# Editing a minibinder against a cyanobacterial HIT domain protein

The target is a HIT domain-containing protein from Cyanobacteriota: MAFIGGNESVLVSGCLACNVLAGKVKAPGGTIYEDDYWIVEHSLVPVLLSGYLIIKLKRHCENLADLTPQEAIALGPIIRKTCLALSRVMKPAKIHVCSWGEQVQHIHFHVIPRAWDMPVGNLQLLIYLRFKKLANQLSFGKWISAEAAAAVAAKVRHEIEHL

The starting design is a 67-residue, three-helix minibinder: SSKRERELFLEALDEALEYFDNEEDDDDDDDDVADLREFIKSLRHIVENGDDDIVDSILKIFNKAFS

In silico complex, binder last:
């Protein structure tokens, strides 16, 4: 008997983050960096923004309050390494690190490089990104190619390796 | 923004909603479509009921993203 719908179905693999960890879904350019608890990858196709990275917990866990002390301790260093490397590659005006998780409940952080020509202001930036997604979905704009995203991922990996 | 710009934008949002209503059911990636549809609905409400300065800010962002 197969369940359809929620995360607790027979299809246990209803978590996109778990599917990427299991290799069922491939991030452009593969793993950028990982430690015992966390992994850094480029956001998935269709790619909205080059250098939009994801820091993801390797264990399926849905609440930051449920992080182990070891996972929590490891988080600061991986955020710092990721932001430093991303800054060198993309030279953004600012990097935003955000934790949401309503659709993909698995703990992850969005690492968003705001370019100099993008809207300043947290709300304005988020609305802009939603409009860009809408424009691309409606074919008024272009998604970033998987190849271009993979090239950025490789550059970030290189920078992290030479810290 | 002018009253005319607000009206044109609301018409564009209505057309986008109609487009997404016609694309339902058989798409494998329904979550992305549903998410964008809810964004447009919320946006339409804000633009219809919002102060001119809020609507002007939204229009500037829209024009930048769609340029």
């Amino acid at each position: 008997m197969a369940f359809i719908g929620g995360n607790e179905s027979v299809l246990v693999s209803g978590c996109l983050a778990c599917n990427v960890l299991a290799g069922k879904v491939k991030a452009p350019g593969g793993t950028i960096y990982e430690d015992d608890y966390w992994i850094v990858e480029h956001s998935l196709v269709p790619v909205l923004l080059s250098g939009y990275l994801i820091i993801k917990l390797k264990r399926h866990c849905e609440n930051l309050a449920d992080l182990t002390p070891q996972e929590a301790i490891a988080l600061g260093p991986i955020i710092r390494k990721t932001c430093l490397a991303l800054s060198r590659v993309m030279k953004p005006a600012k990097i935003h690190v955000c934790s949401w998780g309503e659709q993909v409940q698995h703990i992850h952080f969005h690492v968003i490089p705001r370019a100099w020509d993008m809207p300043v202001g947290n709300l304005q930036l988020l609305i802009y990104l939603r409009f860009k997604k809408l424009a691309n979905q409606l074919s008024f704009g272009k998604w970033i190619s998987a190849e271009a995203a993979a090239a950025v991922a490789a550059k970030v990996r290189h920078e992290i390796e030479h810290l | 923004s002018s009253k005319r710009e607000r009206e044109l934008f609301l018409e564009a949002l209505d057309e986008a909603l109609e487009y997404f209503d016609n694309e339902e059911d058989d798409d494998d990636d329904d979550d992305d479509v549903a998410d964008l549809r809810e964004f447009i609905k919320s946006l339409r409400h804000i633009v219809e009921n919002g102060d001119d300065d809020i609507v002007d800010s939204i229009l500037k962002i829209f024009n930048k993203a769609f340029s």

The site is a mostly helical stretch of the target, from Gln124 to Leu138, bordered by loops. It offers hydrophobic side chains, including Tyr128, Phe131 and Leu134, alongside the positively charged Arg130 and Lys133. Every residue numbered above 100 here belongs to the target, and all others belong to the binder.

The structures and binding effects that follow are computed by a structure prediction model, not measured. Each candidate is built from and compared with the parent, the best design so far.

## Leu43 to Lys, Ile61 to Thr, Phe62 to Tyr and Lys64 to Leu

This candidate ranks far worse than the starting design. In the parent, Leu43, Ile61 and Phe62 all lie against the target's Phe131, while Lys64 hydrogen bonds to the backbone of Asp117. The edits put a charge and hydroxyl groups around a nonpolar ring and remove the hydrogen-bonding amine. Any of these could be costly, and the model cannot place the edited binder reliably.

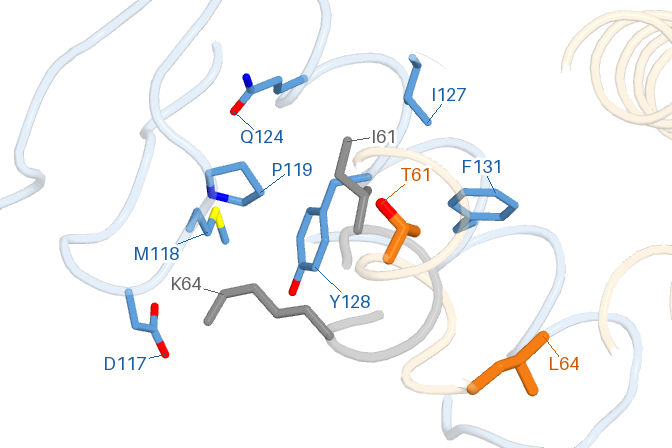
Lys64 to Leu and Ile61 to Thr, overlaid on the parent's pose near Asp117, Tyr128 and Phe131, with old side chains gray, new ones orange and target residues blue. Here and below, any dashes link polar atoms that lie close in one sampled model; the description keeps to bonds found in a majority of the models.

## Phe20 to Tyr and Ile40 to Val

The pair is computed to be strongly unfavorable. Both original residues touch the target's Leu134, and Phe20 also reaches Gln137 and Leu138. Tyrosine adds a polar tip and valine removes a carbon, so together they may cover this hydrophobic patch poorly. No dependable pose emerges to confirm that.

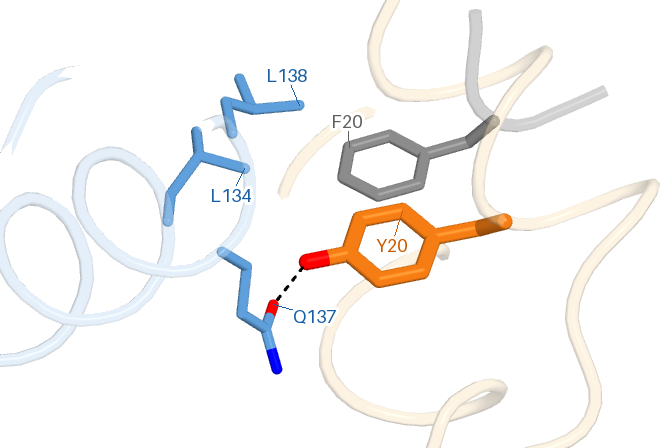
Phe20 to Tyr beside the target's Leu134, Gln137 and Leu138.

## Asp35 to Glu and Phe66 to Leu

These edits are expected to hurt, and they leave the binder's placement uncertain. The parent's Asp35 forms a salt bridge with Arg130, and Phe66 nestles among Phe131, Leu134, Ala135 and Phe140. Glutamate keeps the charge but extends it, while leucine stays hydrophobic but gives up the broad ring. Reach and shape may matter even when the chemical class is preserved.

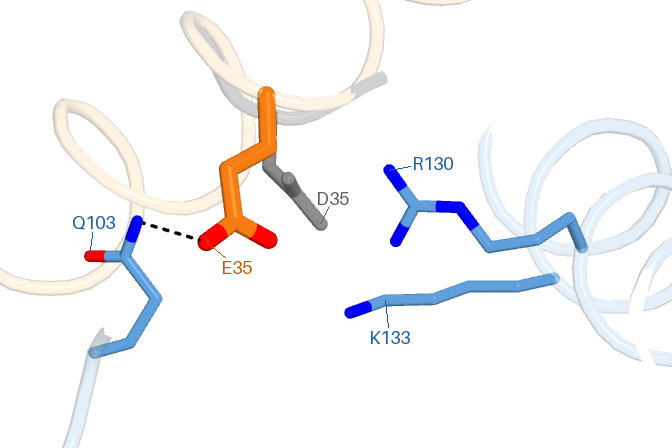
Asp35 to Glu with the target's Gln103, Arg130 and Lys133.

## Phe9 to Tyr, Phe20 to His, Leu43 to Gln and Lys64 to His

The resulting design ranks lower than the parent. Tyr9 and Gln43 still meet Phe131, and His64 keeps the backbone hydrogen bond to Asp117 but loses Pro119. His20 only grazes Leu134 and Gln137 and no longer reaches Leu138.

Elsewhere, Tyr19 picks up Gln137, but Leu36 loses it and the salt bridge from Asp35 to Arg130 disappears. A thinner, more polar interface plausibly explains the drop.

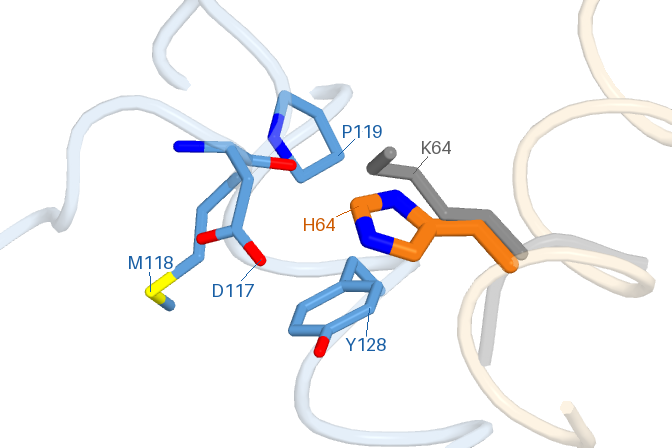
Lys64 to His near the target's Asp117, Met118, Pro119 and Tyr128.

## Leu36 to Phe and Phe66 to Met

This version is predicted to bind much more weakly. In the parent, Leu36 on the second helix fits against Lys133, Leu134 and Gln137. A rigid ring may crowd that spot, while flexible methionine may fill Phe66's hydrophobic niche less well. With no trustworthy pose, both ideas remain inferences.

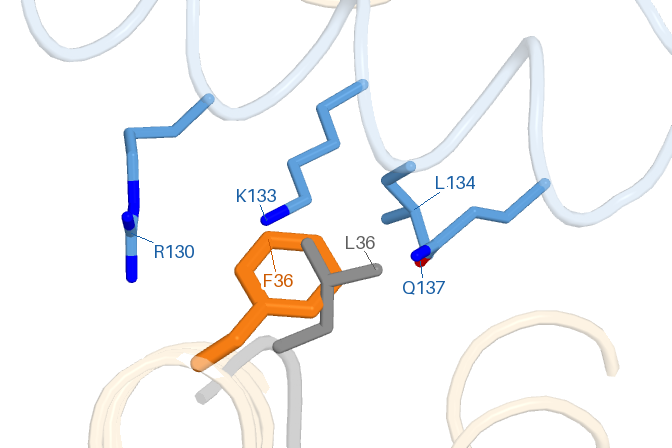
Leu36 to Phe beside the target's Arg130, Lys133, Leu134 and Gln137.

## Leu36 to Phe and Ile61 to Tyr

The combination ranks far lower, and the model finds no convincing arrangement. The parent's Ile61 sits among Gln124, Ile127, Tyr128 and Phe131, where a bulky tyrosine may not fit. Phe36 has now appeared in two poor candidates, though each time with another edit that could be responsible.

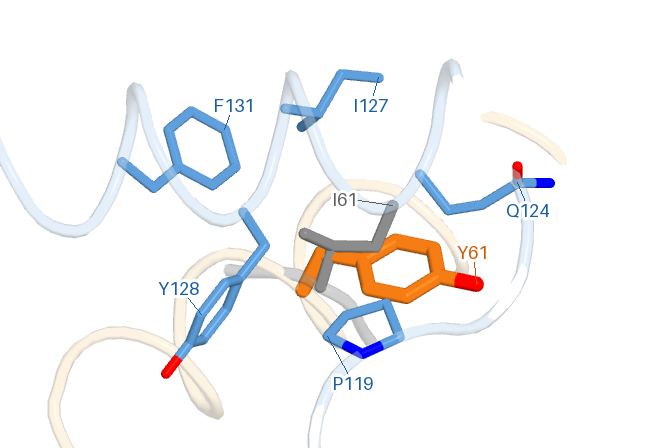
Ile61 to Tyr among the target's Pro119, Gln124, Ile127, Tyr128 and Phe131.

## Ala16 to Val and Val33 to Ile

This candidate ranks better and becomes the parent. Ala16, on the first helix, has no consistent target contact, whereas valine reaches Leu134. Val33 only brushes Gln137, and isoleucine settles against it, although Phe20 loses its own contact there. Modest additions of nonpolar bulk seem to close gaps at the edge of the interface.

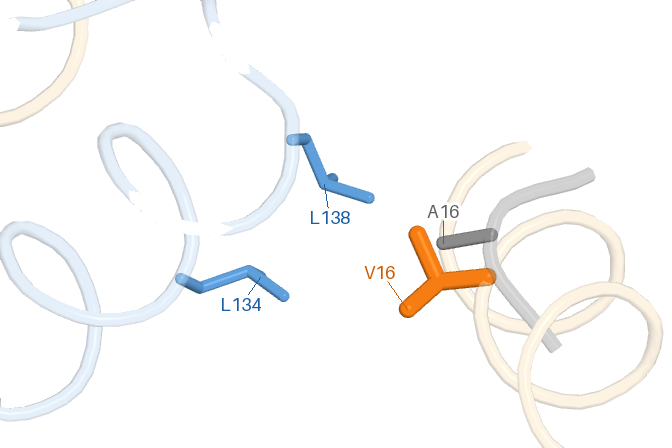
Ala16 to Val near the target's Leu134 and Leu138.

## Ile58 to Leu and Ala65 to Leu

The computed effect is highly unfavorable, with no reliable pose. Both positions lie on the third helix, where the parent's Ile58 touches Phe131 and Ala65 touches Tyr128 and Phe131. An alanine already in contact suggests little spare room, so leucine there may push the helix away. The altered branching at 58 could also contribute.

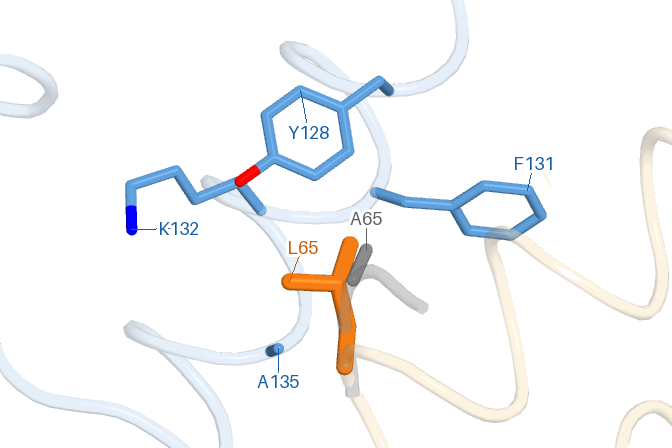
Ala65 to Leu beside the target's Tyr128, Phe131, Lys132 and Ala135.

## Asn22 to Arg and Leu43 to Thr

Together these are expected to help, and both are carried forward. Position 22 makes no lasting target contact before or after, and Thr43 rests on Phe131 as leucine did. The contacts do not explain the gain, but a small, partly polar side chain is evidently tolerated at 43.

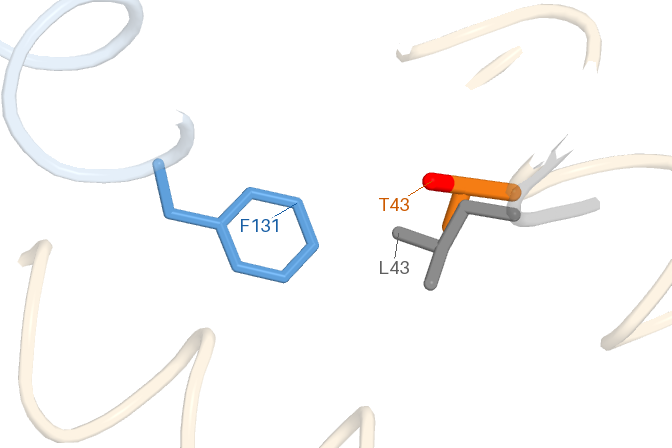
Leu43 to Thr next to the target's Phe131.

## Tyr19 to Arg and Asp25 to Glu

The edited binder is predicted to bind more tightly, making it the new parent. Arg19 preserves tyrosine's contact with Leu138, presumably through the nonpolar part of its long side chain. Position 25 stays clear of the target, while the unedited Phe9 regains a contact with Phe131. Arginine and glutamate also suit helices better than the residues they replace, which may contribute.

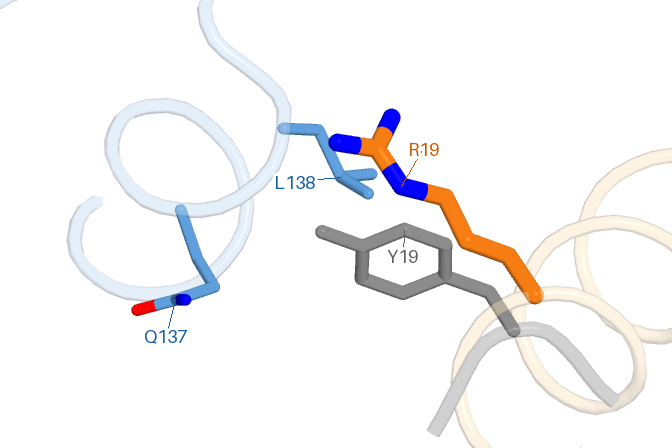
Tyr19 to Arg near the target's Gln137 and Leu138.

## Ser2 to Thr, Ala12 to Thr, Phe20 to Leu and Thr43 to Ile

This set ranks higher, and all four edits pass into the parent. Positions 2 and 12 have no regular contact with the target in either form. Leu20 keeps the contact with Leu134, and Ile43 stays on Phe131 with a fully nonpolar side chain.

Around them, Glu23 gains a hydrogen bond to Gln137, Phe39 reaches Ile127 and Val16 re-establishes contact with Leu134, while Phe9 lets go of Phe131. The helices may be seating more snugly, though no single edit can take the credit.

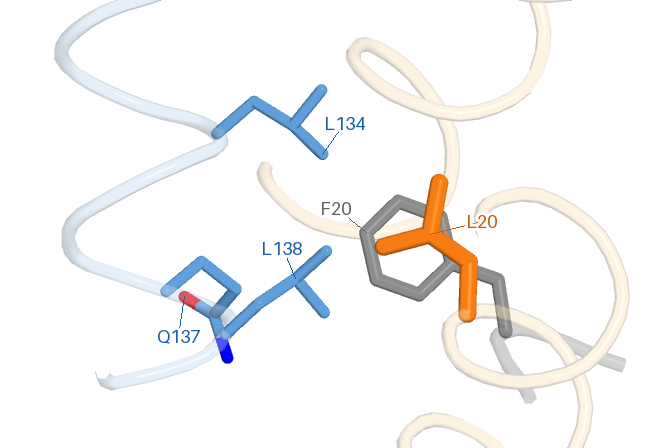
Phe20 to Leu beside the target's Leu134, Gln137 and Leu138.

## Phe62 to Met and Ala65 to Lys

Predicted binding is far weaker, and the model cannot settle on a pose. Methionine removes the ring that Phe62 sets against Phe131. Lysine puts a long, positive side chain where Ala65 fits against Tyr128, Phe131 and the likewise positive Lys132. Crowding at 65 would fit the earlier leucine result too, with charge repulsion a possible extra cost here.

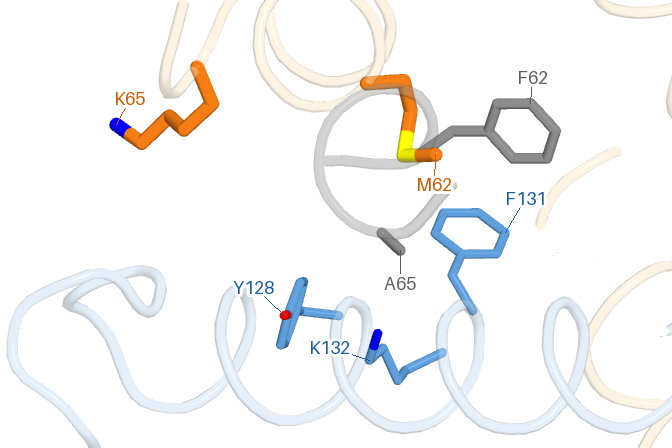
Ala65 to Lys and Phe62 to Met, overlaid on the parent's pose with the target's Tyr128, Phe131 and Lys132.

## Asp32 to Ser and Phe39 to Arg

These two edits rank far worse than the parent. Asp32 forms a salt bridge with Lys133, which serine cannot reproduce. Phe39 covers Ile127, Arg130 and Phe131, so arginine there would trade aromatic packing for a like charge beside Arg130. Both changes probably suit this positive flank poorly, though the new geometry is unresolved.

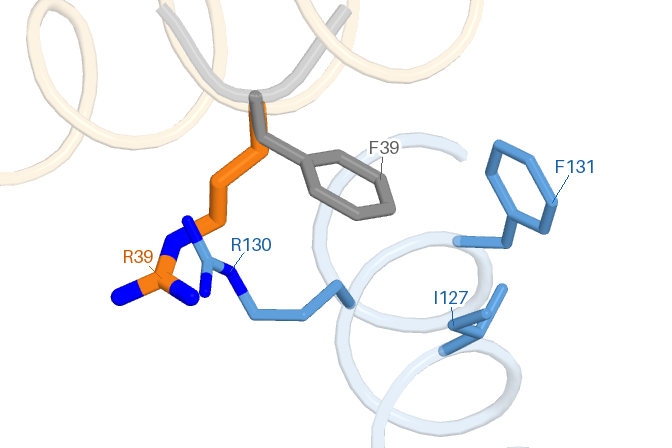
Phe39 to Arg, overlaid on the parent's pose near the target's Ile127, Arg130 and Phe131.

## Ile43 to Asn and Phe62 to Pro

This candidate is computed to be very unfavorable. The binder adopts a different pose, in which Asn43 touches Ile127 as well as Phe131, while Pro62 loses phenylalanine's hold on Phe131. Proline lacks the backbone hydrogen a helix needs and may distort the third helix. Asparagine also brings a polar amide to a nonpolar surface.

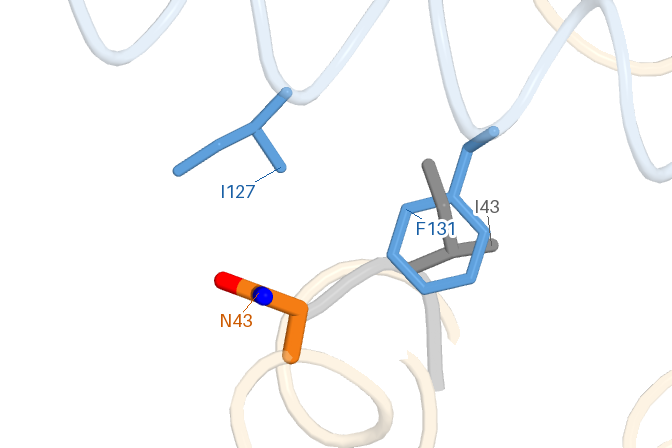
Ile43 to Asn near the target's Ile127 and Phe131, with the parent binder overlaid on the new pose.

## Asp35 to Ala and Phe62 to Leu

The changes are expected to hurt badly, and no credible pose results. In this parent, Asp35 hydrogen bonds to Gln103 as well as pairing with Arg130, and alanine's side chain can do neither. Leu62 offers Phe131 a smaller, nonaromatic partner. Every replacement of Phe62 so far has fared poorly, although always in company.

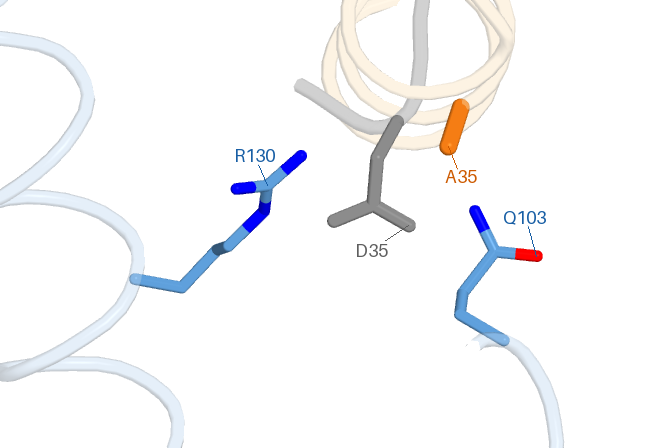
Asp35 to Ala with the target's Gln103 and Arg130.

## Ile43 to Lys, Ile61 to Trp, Ala65 to Gln and Phe66 to Val

The design ranks far below the parent. All four original residues touch Phe131. The edits bring a charge to 43, much more bulk to 61, a longer polar group to 65 and a smaller side chain to 66. The model cannot dock this binder with confidence, plausibly because the surface that cradles Phe131 has lost its shape.

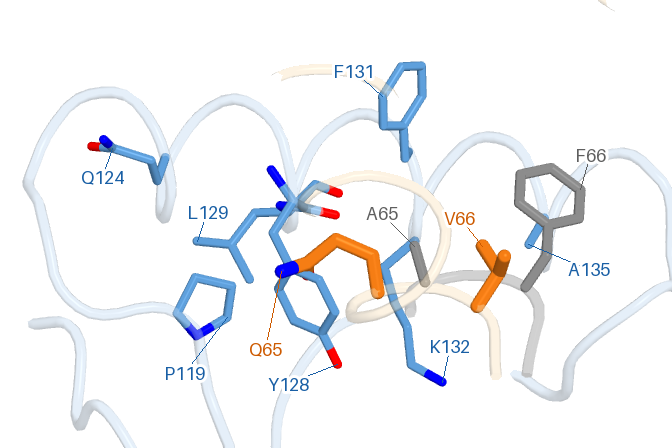
Phe66 to Val and Ala65 to Gln, overlaid on the parent's pose near the target's Tyr128, Phe131, Lys132 and Ala135.

## The resulting design

The best design is the one made by the set of edits that includes Phe20 to Leu: STKRERELFLETLDEVLERLDREEEDDDDDDDIADLREFIKSIRHIVENGDDDIVDSILKIFNKAFS

Relative to the start, it carries Thr2, Thr12, Val16, Arg19, Leu20, Arg22, Glu25, Ile33 and Ile43. It ranks far better than the starting design, and its predicted interface is confident. In this model, Val16 touches both Leu134 and Leu138, and Arg19 hydrogen bonds to the backbone of Leu138. The third helix keeps its original sequence.

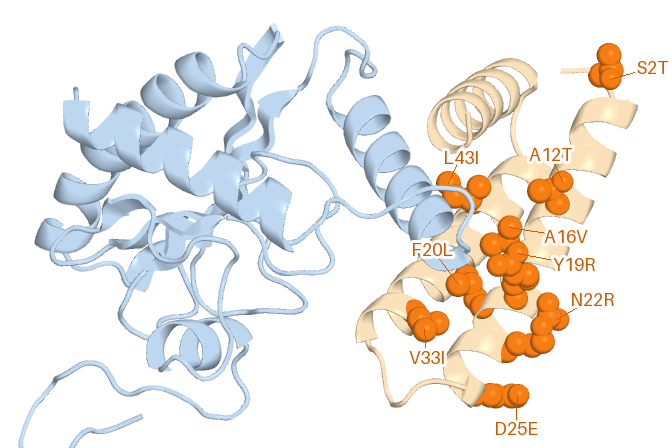
The whole complex, with the target pale blue, the binder pale orange and side chains that differ from the start as orange spheres.

## What this target wants from a binder

The predictions favor a close-fitting hydrophobic cradle around the target's Phe131. It uses aromatic rings at binder positions 39, 62 and 66, isoleucines at 40, 58 and 61, and a small alanine at 65. Position 43 does well with a branched, uncharged side chain, threonine or isoleucine. Around Leu134 and Leu138, the favored residues are medium-sized and nonpolar: Val16, Leu20 and Leu36.

Polar partners belong at the rim. Asp32 and Asp35 match the target's Lys133 and Arg130, Glu23 meets Gln137, and Arg19 and Lys64 donate hydrogen bonds to the target's backbone.

The predictions disfavor extra bulk at 36, 61 or 65, polar rings at 20, positive charge at 39 or 43, proline in the third helix, and replacing the rings at 62 and 66 or the aspartates at 32 and 35. Because every candidate combines edits, these are patterns across designs and not isolated effects of single residues.